Student: The target is gas vesicle protein GvpG from Flavobacterium: MVKTQLQEVFGKLSPYVKNRVMPVIDILLERAEDLDSMNRKDNVDYYEDELESIMKEVRKIKYIEDQWQIMNAKLKNN

The starting antibody Fv, numbered sequentially along each chain, is: VH: EVQLVQSGAEVKKPGESLKISCKGSGYTFTRYRIGWVRQMPGKGLEWMGIIRPLNSKTRYSPSFQGQVTISADKSITTAYLQWSSLKASDTAMYYCARVDRSGASYIFDLWGQGTLVTVSS VL: DIVMTQTPLSSPVTLGQPASISCRSSQSLELFFLFKFLSWLQQRPGQPPRLLIYETSNRHSGVPDRFSGSGAGTDFTLKISRVEAEDVGVYYCMQTMQEPFTFGGGTKVEIK

Backbone model:
Amino acid sequence: MVKTQLQEVFGKLSPYVKNRVMPVIDILLERAEDLDSMNRKDNVDYYEDELESIMKEVRKIKYIEDQWQIMNAKLKNN
Amino acid sequence: EVQLVQSGAEVKKPGESLKISCKGSGYTFTRYRIGWVRQMPGKGLEWMGIIRPLNSKTRYSPSFQGQVTISADKSITTAYLQWSSLKASDTAMYYCARVDRSGASYIFDLWGQGTLVTVSS
Amino acid sequence: DIVMTQTPLSSPVTLGQPASISCRSSQSLELFFLFKFLSWLQQRPGQPPRLLIYETSNRHSGVPDRFSGSGAGTDFTLKISRVEAEDVGVYYCMQTMQEPFTFGGGTKVEIK
């Protein structure tokens, strides 16, 4: 299920990033729930477009997490 | 044509009940949410709450929690706003709006024509 | 609650001249400069609100390109490059980052 896969991804976020992007996480989980509740076979183009749109936003969150990890590593080394 | 059509204007007395409607057409109703917004005479806009018609999950602004009931009947593509006991201070224009989730935010992208509710002795 | 403050309250403009409307929020409506939660609505006299701009700067379908949105953090601007008679009305900013969703007090654009 798309929602469960996203929950797993978001569960790996640092607490700092997760807390600050929670409004985004909530919306993306709602969008994933909508996808999980539809008949994919009857809606293939919409499903794939919506999934890619969701993943575009997920990639922004991953970018933020990556930048946070880099910044944390620099602070610990100083 | 994609539209939200609201029920007609209402003139009521304090203490009466009321249920107004918002019918969506021309789009897949259950793929969107419906929000309700109040505009008191000569005033700005106030968000009242939002419903997901697919599962009837509803959230309210704290200012309206317990004051109104938001509901939907997806089989007739209609959302509702209702009061069990109207007050004179409920006199206002009430809008429904379709809510999309573009990117990571809610977007109120389609609005009904409004329902004027007048509550007076 | 996120408080939205609009200025000016009223903006009389000469036809064909630009108009600029400001909106300030009590907290940032951007997360990490990547997620944006500010919309602009237009309410013409006697009409329902209409979406103009979403996510700070994206024009909604059917909105003329004389409307543009900009801003960052807590400070946002709606510009009308050349005001037309049909642009008369009240303009609202709206945030959808945090419930309750909240609106600015409105800015009335009128022709002088």
């Amino acid at each position: 299920m798309v929602k469960t896969q996203l929950q797993e991804v978001f569960g790996k976020l640092s607490p700092y990033v997760k807390n600050r992007v929670m409004p985004v996480i909530d919306i993306l989980l709602e969008r994933a729930e909508d996808l999980d509740s539809m008949n994919r076979k009857d809606n293939v183009d919409y499903y794939e477009d919506e999934l890619e749109s969701i993943m575009k936003e997920v990639r922004k969150i991953k970018y933020i997490e990556d930048q946070w990890q880099i910044m944390n590593a620099k602070l610990k080394n100083n | 044509e994609v539209q939200l059509v609201q029920s007609g204007a209402e003139v009521k007395k304090p203490g009466e009940s009321l249920k107004i409607s918002c019918k969506g057409s021309g789009y897949t109703f259950t793929r969107y949410r419906i929000g309700w917004v109040r505009q008191m005479p000569g005033k700005g806009l106030e968000w009242m709450g939002i419903i997901r018609p697919l599962n009837s999950k509803t959230r309210y602004s704290p200012s309206f929690q317990g004051q109104v009931t938001i509901s939907a009947d997806k089989s007739i593509t209609t959302a509702y706003l209702q009061w069990s006991s109207l007050k004179a201070s409920d006199t206002a224009m009430y809008y429904c709006a379709r809510v999309d989730r573009s990117g990571a935010s809610y977007i109120f992208d389609l609005w009904g024509q409004g329902t004027l509710v007048t509550v007076s002795s | 609650d996120i408080v939205m403050t609009q200025t000016p309250l009223s903006s009389p403009v000469t036809l064909g001249q630009p108009a600029s409307i400001s909106c300030r929020s009590s907290q940032s409506l951007e997360l990490f400069f990547l997620f944006k939660f500010l919309s602009w609505l237009q309410q013409r006299p006697g009409q329902p609100p209409r979406l103009l701009i979403y996510e700070t700067s994206n024009r909604h379908s059917g909105v003329p390109d004389r409307f543009s949105g900009s801003g960052a953090g807590t400070d946002f601007t709606l510009k009308i490059s050349r005001v037309e008679a049909e642009d008369v009305g009240v303009y609202y900013c709206m945030q959808t980052m945090q419930e309750p969703f909240t609106f600015g007090g409105g800015t009335k654009v009128e022709i002088k």

Tutor: None of these binders has been made or tested, so structures and outcomes alike are predictions.

Student: Which way does VL L34I/M97L shift affinity?

Tutor: Upward, by prediction, so this variant becomes the parent. VL Ile34 keeps leucine's contacts with target Tyr63 and Ile64 and adds Lys60. VL Leu97 rests against target Pro23, which methionine only grazed, and VH Arg101 gains a backbone hydrogen bond to target Arg31. Snugger hydrophobic packing probably helps, though neither mutation can be credited alone.

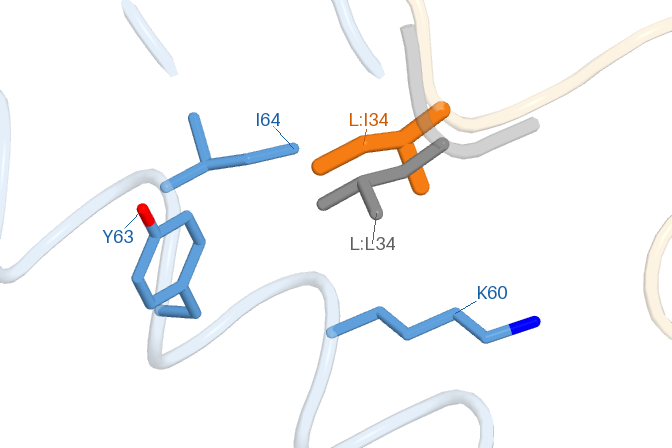
VL L34I beside target Lys60, Tyr63 and Ile64, with the old side chain gray, the new one orange and target residues blue. Here and below, any dashes link polar atoms that lie close in one sampled model; the discussion ignores those that don't recur across predictions.

Student: Does VH R52N lose or gain affinity relative to that parent?

Tutor: It gains a great deal of predicted affinity and is carried forward. Arginine formed salt bridges with target Glu33 and Asp34, whereas asparagine hydrogen-bonds to Asp34. Meanwhile, VH Leu54 settles against Asp34 and VH Lys57 pairs with Glu33. The shorter side chain may let its neighbors fit this acidic patch better.

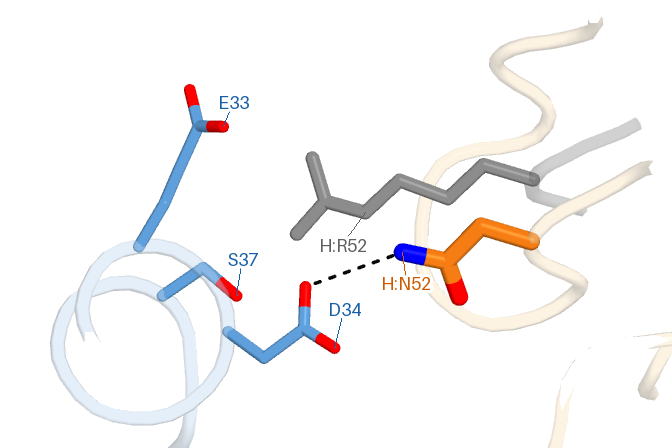
VH R52N with target Glu33, Asp34 and Ser37.

Student: Is binding preserved in VH L54V/VL L31D?

Tutor: No, predicted binding is reduced. VH Val54 loses leucine's packing against target Asp34, and the VH Lys57 bridge to target Glu33 disappears. VL Asp31 trades contact with target Pro23 for a salt bridge to Arg20. That bridge and added packing by VL Phe35 and Phe37 apparently fail to cover the losses.

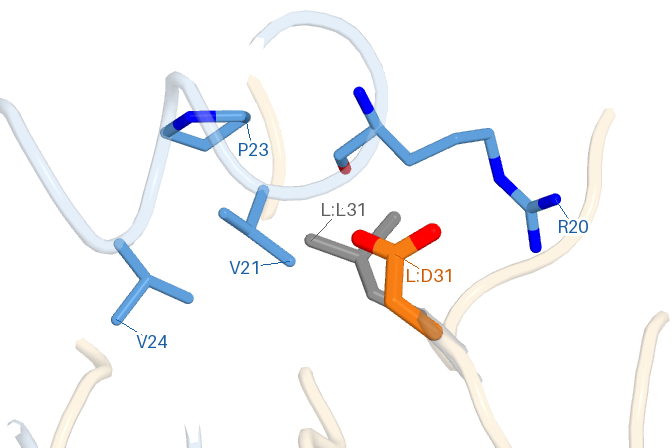
VL L31D with target Arg20, Val21, Pro23 and Val24.

Student: Would VH T58S be a gain or a loss?

Tutor: Neither, in the model, so the parent stays. Both threonine and serine lack any lasting contact with the target here.

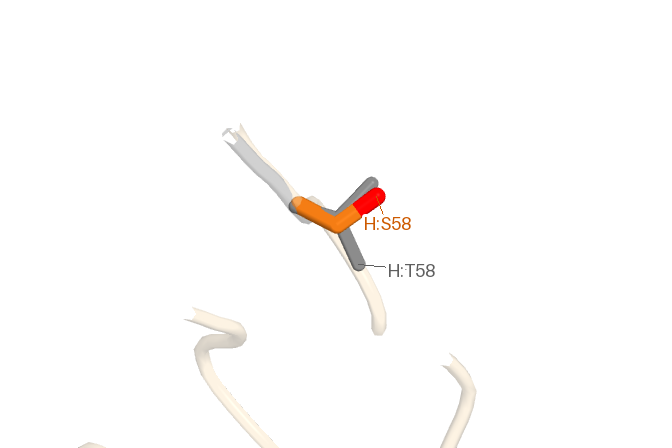
VH T58S, with no target residue near enough to draw.

Student: In which direction does VH R31G/G103N move affinity?

Tutor: Downward; affinity is expected to drop. VH Gly31 has no side chain to replace arginine's packing against target Tyr46. VH Asn103 loses glycine's backbone hydrogen bond to target Arg31, and VH Arg101 loses its bridge to target Glu30. Either mutation could be responsible.

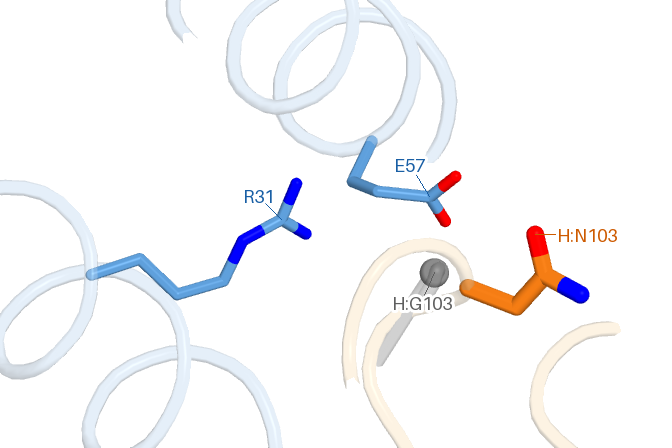
VH G103N with target Arg31 and Glu57.

Student: Does VH G103D gain or lose against the parent?

Tutor: Neither gain nor loss is predicted. Aspartate keeps the backbone hydrogen bond to target Arg31. It also puts a negative charge near target Glu57, with no evident net cost.

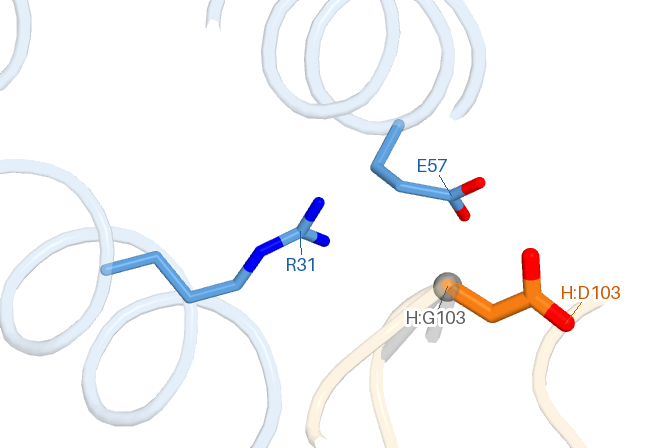
VH G103D with target Arg31 and Glu57.

Student: Does binding survive VH R33S/VL F32L?

Tutor: Yes, predicted binding is essentially preserved, and the parent stays. VH Ser33 gives up arginine's salt bridges to target Glu30 and Asp34. VL Leu32 loses the ring's contact with target Tyr16 but retains Arg20, Val21 and Ile64, while VL Phe35 picks up Val21. Those bridges may be dispensable because VH Arg101 engages the same acids.

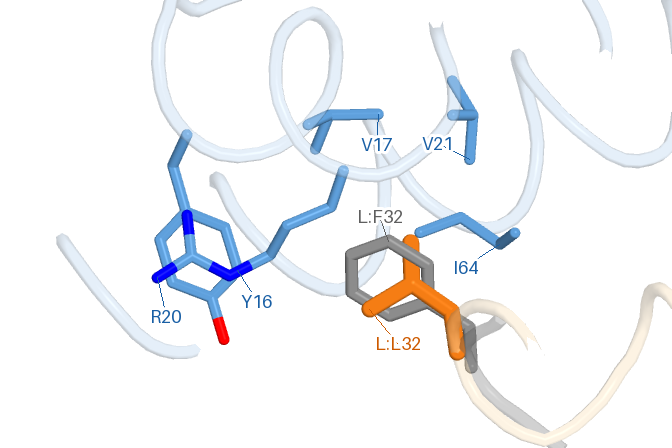
VL F32L with target Tyr16, Val17, Arg20, Val21 and Ile64.

Student: Would VH G103R help or hurt binding?

Tutor: Neither, by prediction. Arginine makes the same backbone hydrogen bond to target Arg31 as glycine. VH Ala104 gains contact with target Glu57, without a clear benefit.

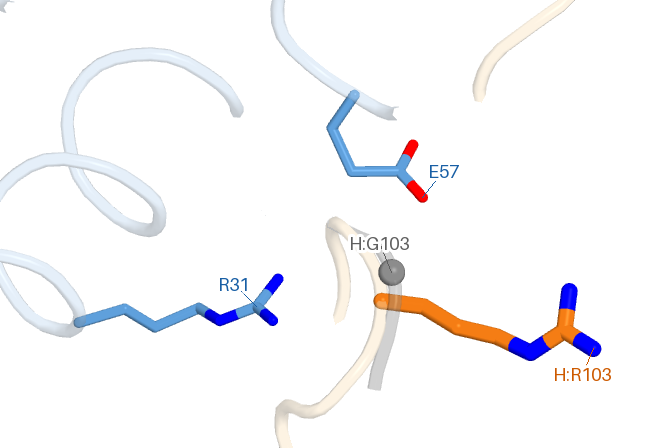
VH G103R with target Arg31 and Glu57.

Student: Which way does affinity go with VH L54R/VL F35V?

Tutor: Steeply downward, in the model. VL Phe35 lay against target Val24, Lys60, Ile61 and Ile64, a largely hydrophobic helical surface, where valine makes no stable contact. VH Arg54 only skims target Asp34, where leucine packed, and VH Lys57 loses its salt bridge. Both sites deteriorate, so either could drive the drop.

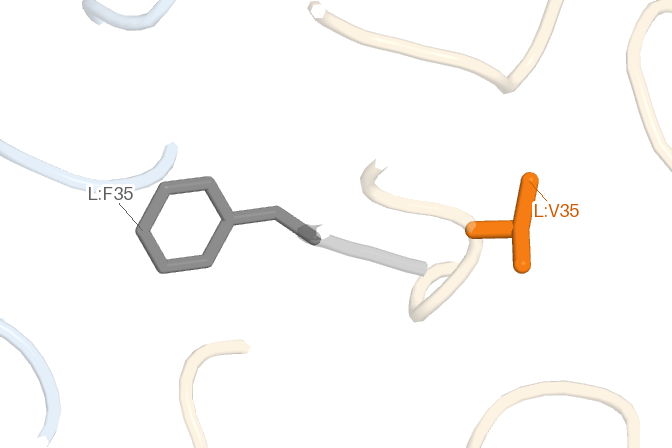
VL F35V, with the parent laid onto the new pose and no target residue near enough to draw.

Student: Does VH N55R lose or gain affinity?

Tutor: Neither; computed affinity is about the same. Asparagine hardly reached target Asp34, while arginine bridges to Glu33 and Asp34 and leans on Ser37. However, VH Lys57 and Arg101 lose their bridges to target Glu33 and Glu30, respectively. The new charge seems merely to replace existing pairings.

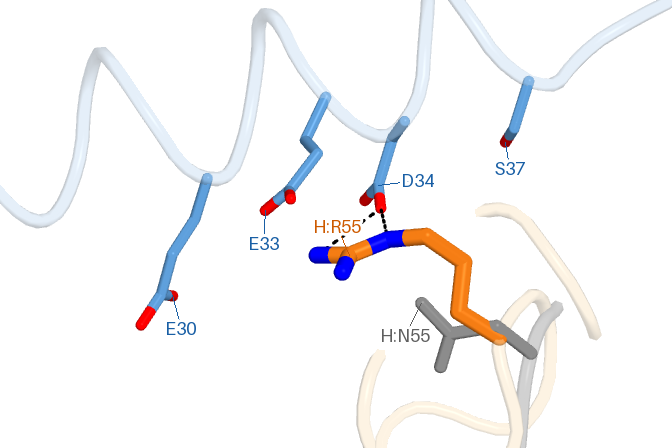
VH N55R with target Glu30, Glu33, Asp34 and Ser37.

Student: Is binding maintained with VL F35K/L97I?

Tutor: No, it is predicted to be greatly reduced. VL Ile97 still sits against target Pro23, but VL Lys35 keeps none of phenylalanine's packing, and VL Ile34 lets go of target Lys60. A charged side chain probably suits this hydrophobic patch poorly, and a new bridge from VL Lys36 to target Glu57 brings no rescue.

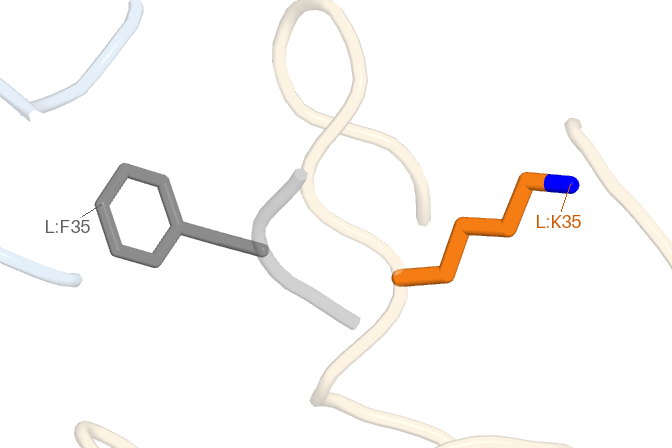
VL F35K, with the parent laid onto the new pose and no target residue within drawing range.

Student: Is VH A104D/VL F35E a gain or a loss?

Tutor: A large predicted loss. The variant cannot be placed reliably on the target, so its contacts are unknown. In the parent, VH Ala104 and VL Phe35 both touch target Val24, and burying carboxylates there would plausibly be costly.

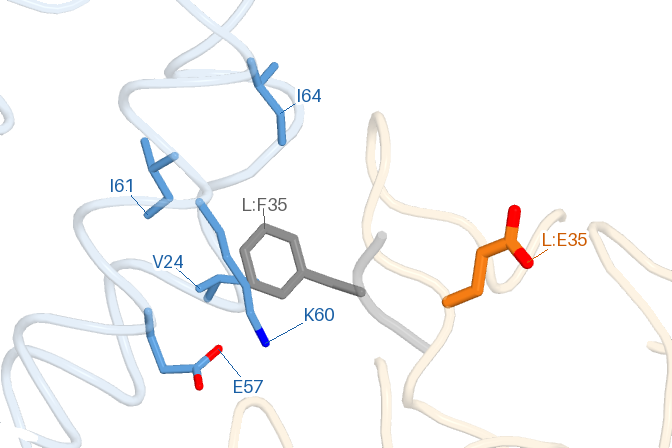
VL F35E laid onto the parent's pose, with target Val24, Glu57, Lys60, Ile61 and Ile64.

Student: How does VL L31K/F35N shift affinity?

Tutor: Far downward, by prediction. VL Lys31 leaves target Pro23 and only brushes Arg20, while the small, polar VL Asn35 holds none of the ring's contacts. Neighbors find new partners, but these apparently cannot replace the lost hydrophobic packing.

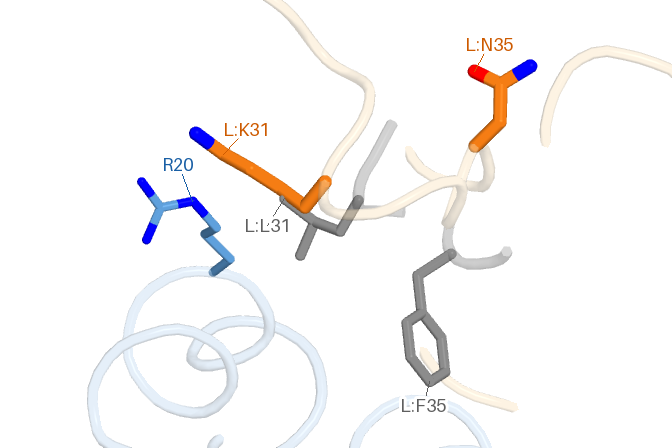
VL L31K/F35N near target Arg20, with the parent laid onto the new pose.

Student: Does VH R31Y/R33T lose or gain relative to the parent?

Tutor: It gains predicted affinity and becomes the parent. Where arginine packed only against target Tyr46, VH Tyr31 also reaches Met38 and Asn43 and hydrogen-bonds to the latter. VH Leu54 gains Met38 too, while VH Thr33 gives up the bridges to target Glu30 and Asp34. Tyrosine's broad ring and polar tip plausibly suit this site, though the mutations are not separated.

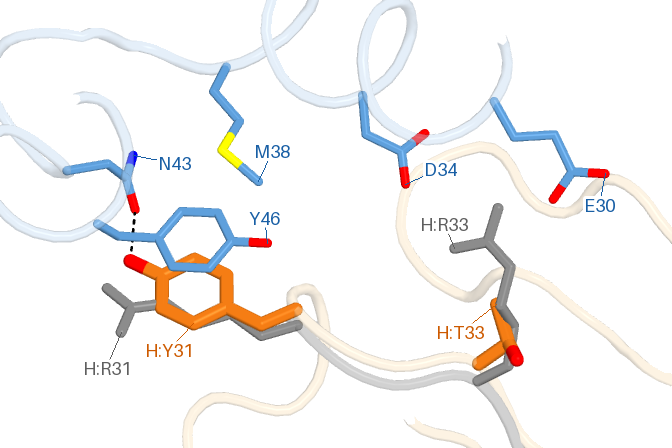
VH R31Y/R33T with target Glu30, Asp34, Met38, Asn43 and Tyr46.

Student: Is binding preserved with VH G103R on this parent?

Tutor: Yes, modelled binding is essentially unchanged. The hydrogen bond to target Arg31 again persists, presumably because a backbone bond needs no particular side chain.

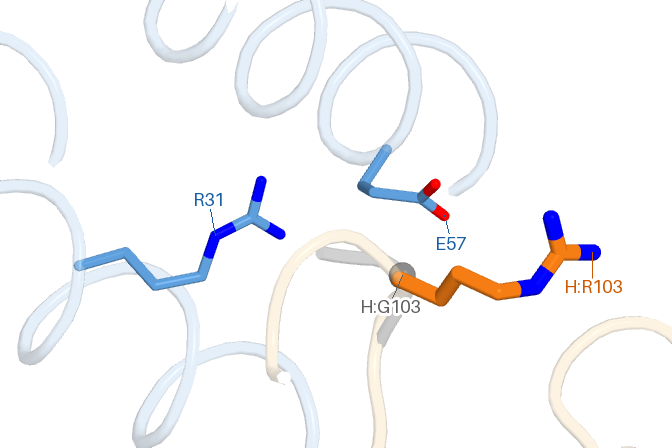
VH G103R beside target Arg31 and Glu57.

Student: Would VH T30I/G103M be a gain or a loss?

Tutor: Neither is predicted. VH Ile30, like threonine, only grazes target Met38. VH Met103 and Ser102 lose backbone hydrogen bonds to target Arg31, and VH Ala104 leaves target Val24. The contacts do not explain why this costs so little.

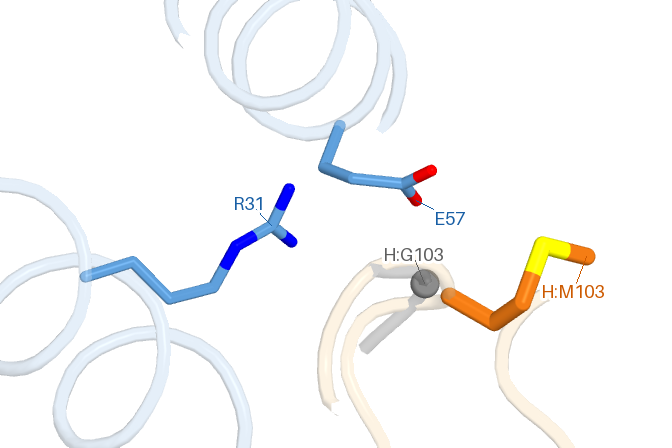
VH G103M with target Arg31 and Glu57.

Student: Which way does VH S102T/VL L97I move affinity?

Tutor: Neither way, by prediction. VH Thr102 loses serine's backbone hydrogen bonds to target Arg31 and Ser53, while VL Ile97 keeps target Pro23. Tolerance of L97I here suggests that F35K drove the earlier VL F35K/L97I loss.

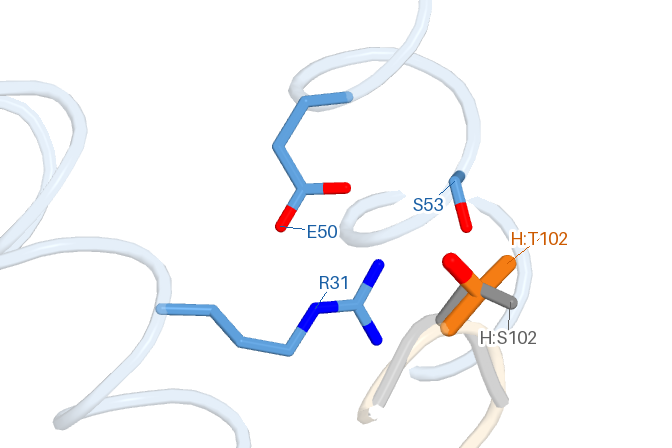
VH S102T with target Arg31, Glu50 and Ser53.

Student: Does VH R101L/VL L97N gain or lose affinity?

Tutor: It loses heavily in the prediction, and no trustworthy bound arrangement emerges. In the parent, VH Arg101 lies along target Ile27 and Arg31 and bridges to Glu30 and Asp34. Leucine cannot supply that charge, and asparagine is probably a poorer partner for target Pro23. Either or both could matter.

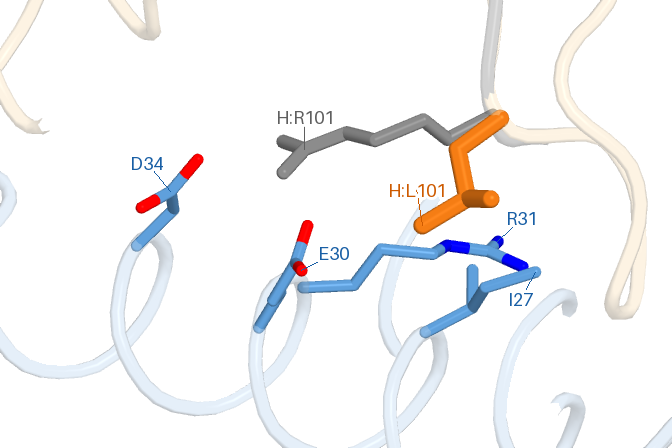
VH R101L laid onto the parent's pose, with target Ile27, Glu30, Arg31 and Asp34.

Student: Which variant ranks highest overall?

Tutor: The one combining VL L34I/M97L with VH R31Y/R33T/R52N, predicted to bind far better than the start: VH: EVQLVQSGAEVKKPGESLKISCKGSGYTFTYYTIGWVRQMPGKGLEWMGIINPLNSKTRYSPSFQGQVTISADKSITTAYLQWSSLKASDTAMYYCARVDRSGASYIFDLWGQGTLVTVSS VL: DIVMTQTPLSSPVTLGQPASISCRSSQSLELFFIFKFLSWLQQRPGQPPRLLIYETSNRHSGVPDRFSGSGAGTDFTLKISRVEAEDVGVYYCMQTLQEPFTFGGGTKVEIK

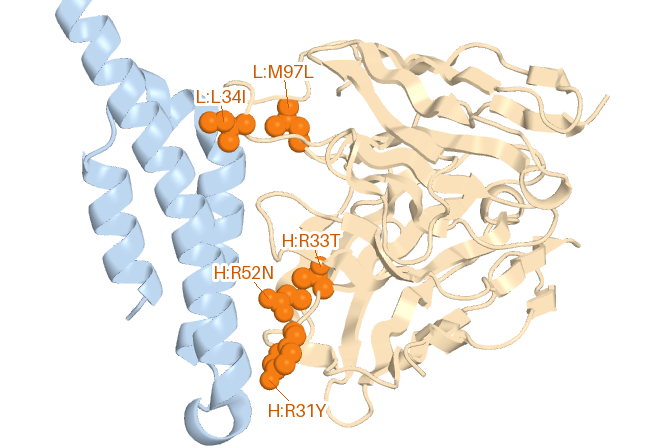
The whole final complex, with the target pale blue, the binder pale orange and side chains that differ from the start as orange spheres.

Student: What does this target want from a binder?

Tutor: The predictions favor hydrophobic VL side chains against its helices: Phe35 on target Val24, Lys60, Ile61 and Ile64, Ile34 and Phe32 alongside, and VL Leu31 and Leu97 on target Pro23. Leucine at VL 32 and isoleucine at VL 97 appear tolerable.

At the target's acidic Glu30, Glu33 and Asp34, they favor basic VH Arg101, Lys57 and Arg59, with a small, polar VH Asn52 and a nonpolar VH Leu54. Tyrosines supply both packing and hydrogen bonds, VH Tyr106 at target Ile27 and Glu30, and VH Tyr31 around target Met38, Asn43 and Tyr46.

They argue against small or polar replacements for VL Phe35, since every variant lacking it fares far worse, although each carries another mutation. Replacing VH Arg101, VH Leu54 or VL Leu31 also looks risky, with the same caveat. Extra arginines near the acids are no sure route to higher predicted affinity: one adds nothing at VH 55, and at VH 52 asparagine is strongly preferred.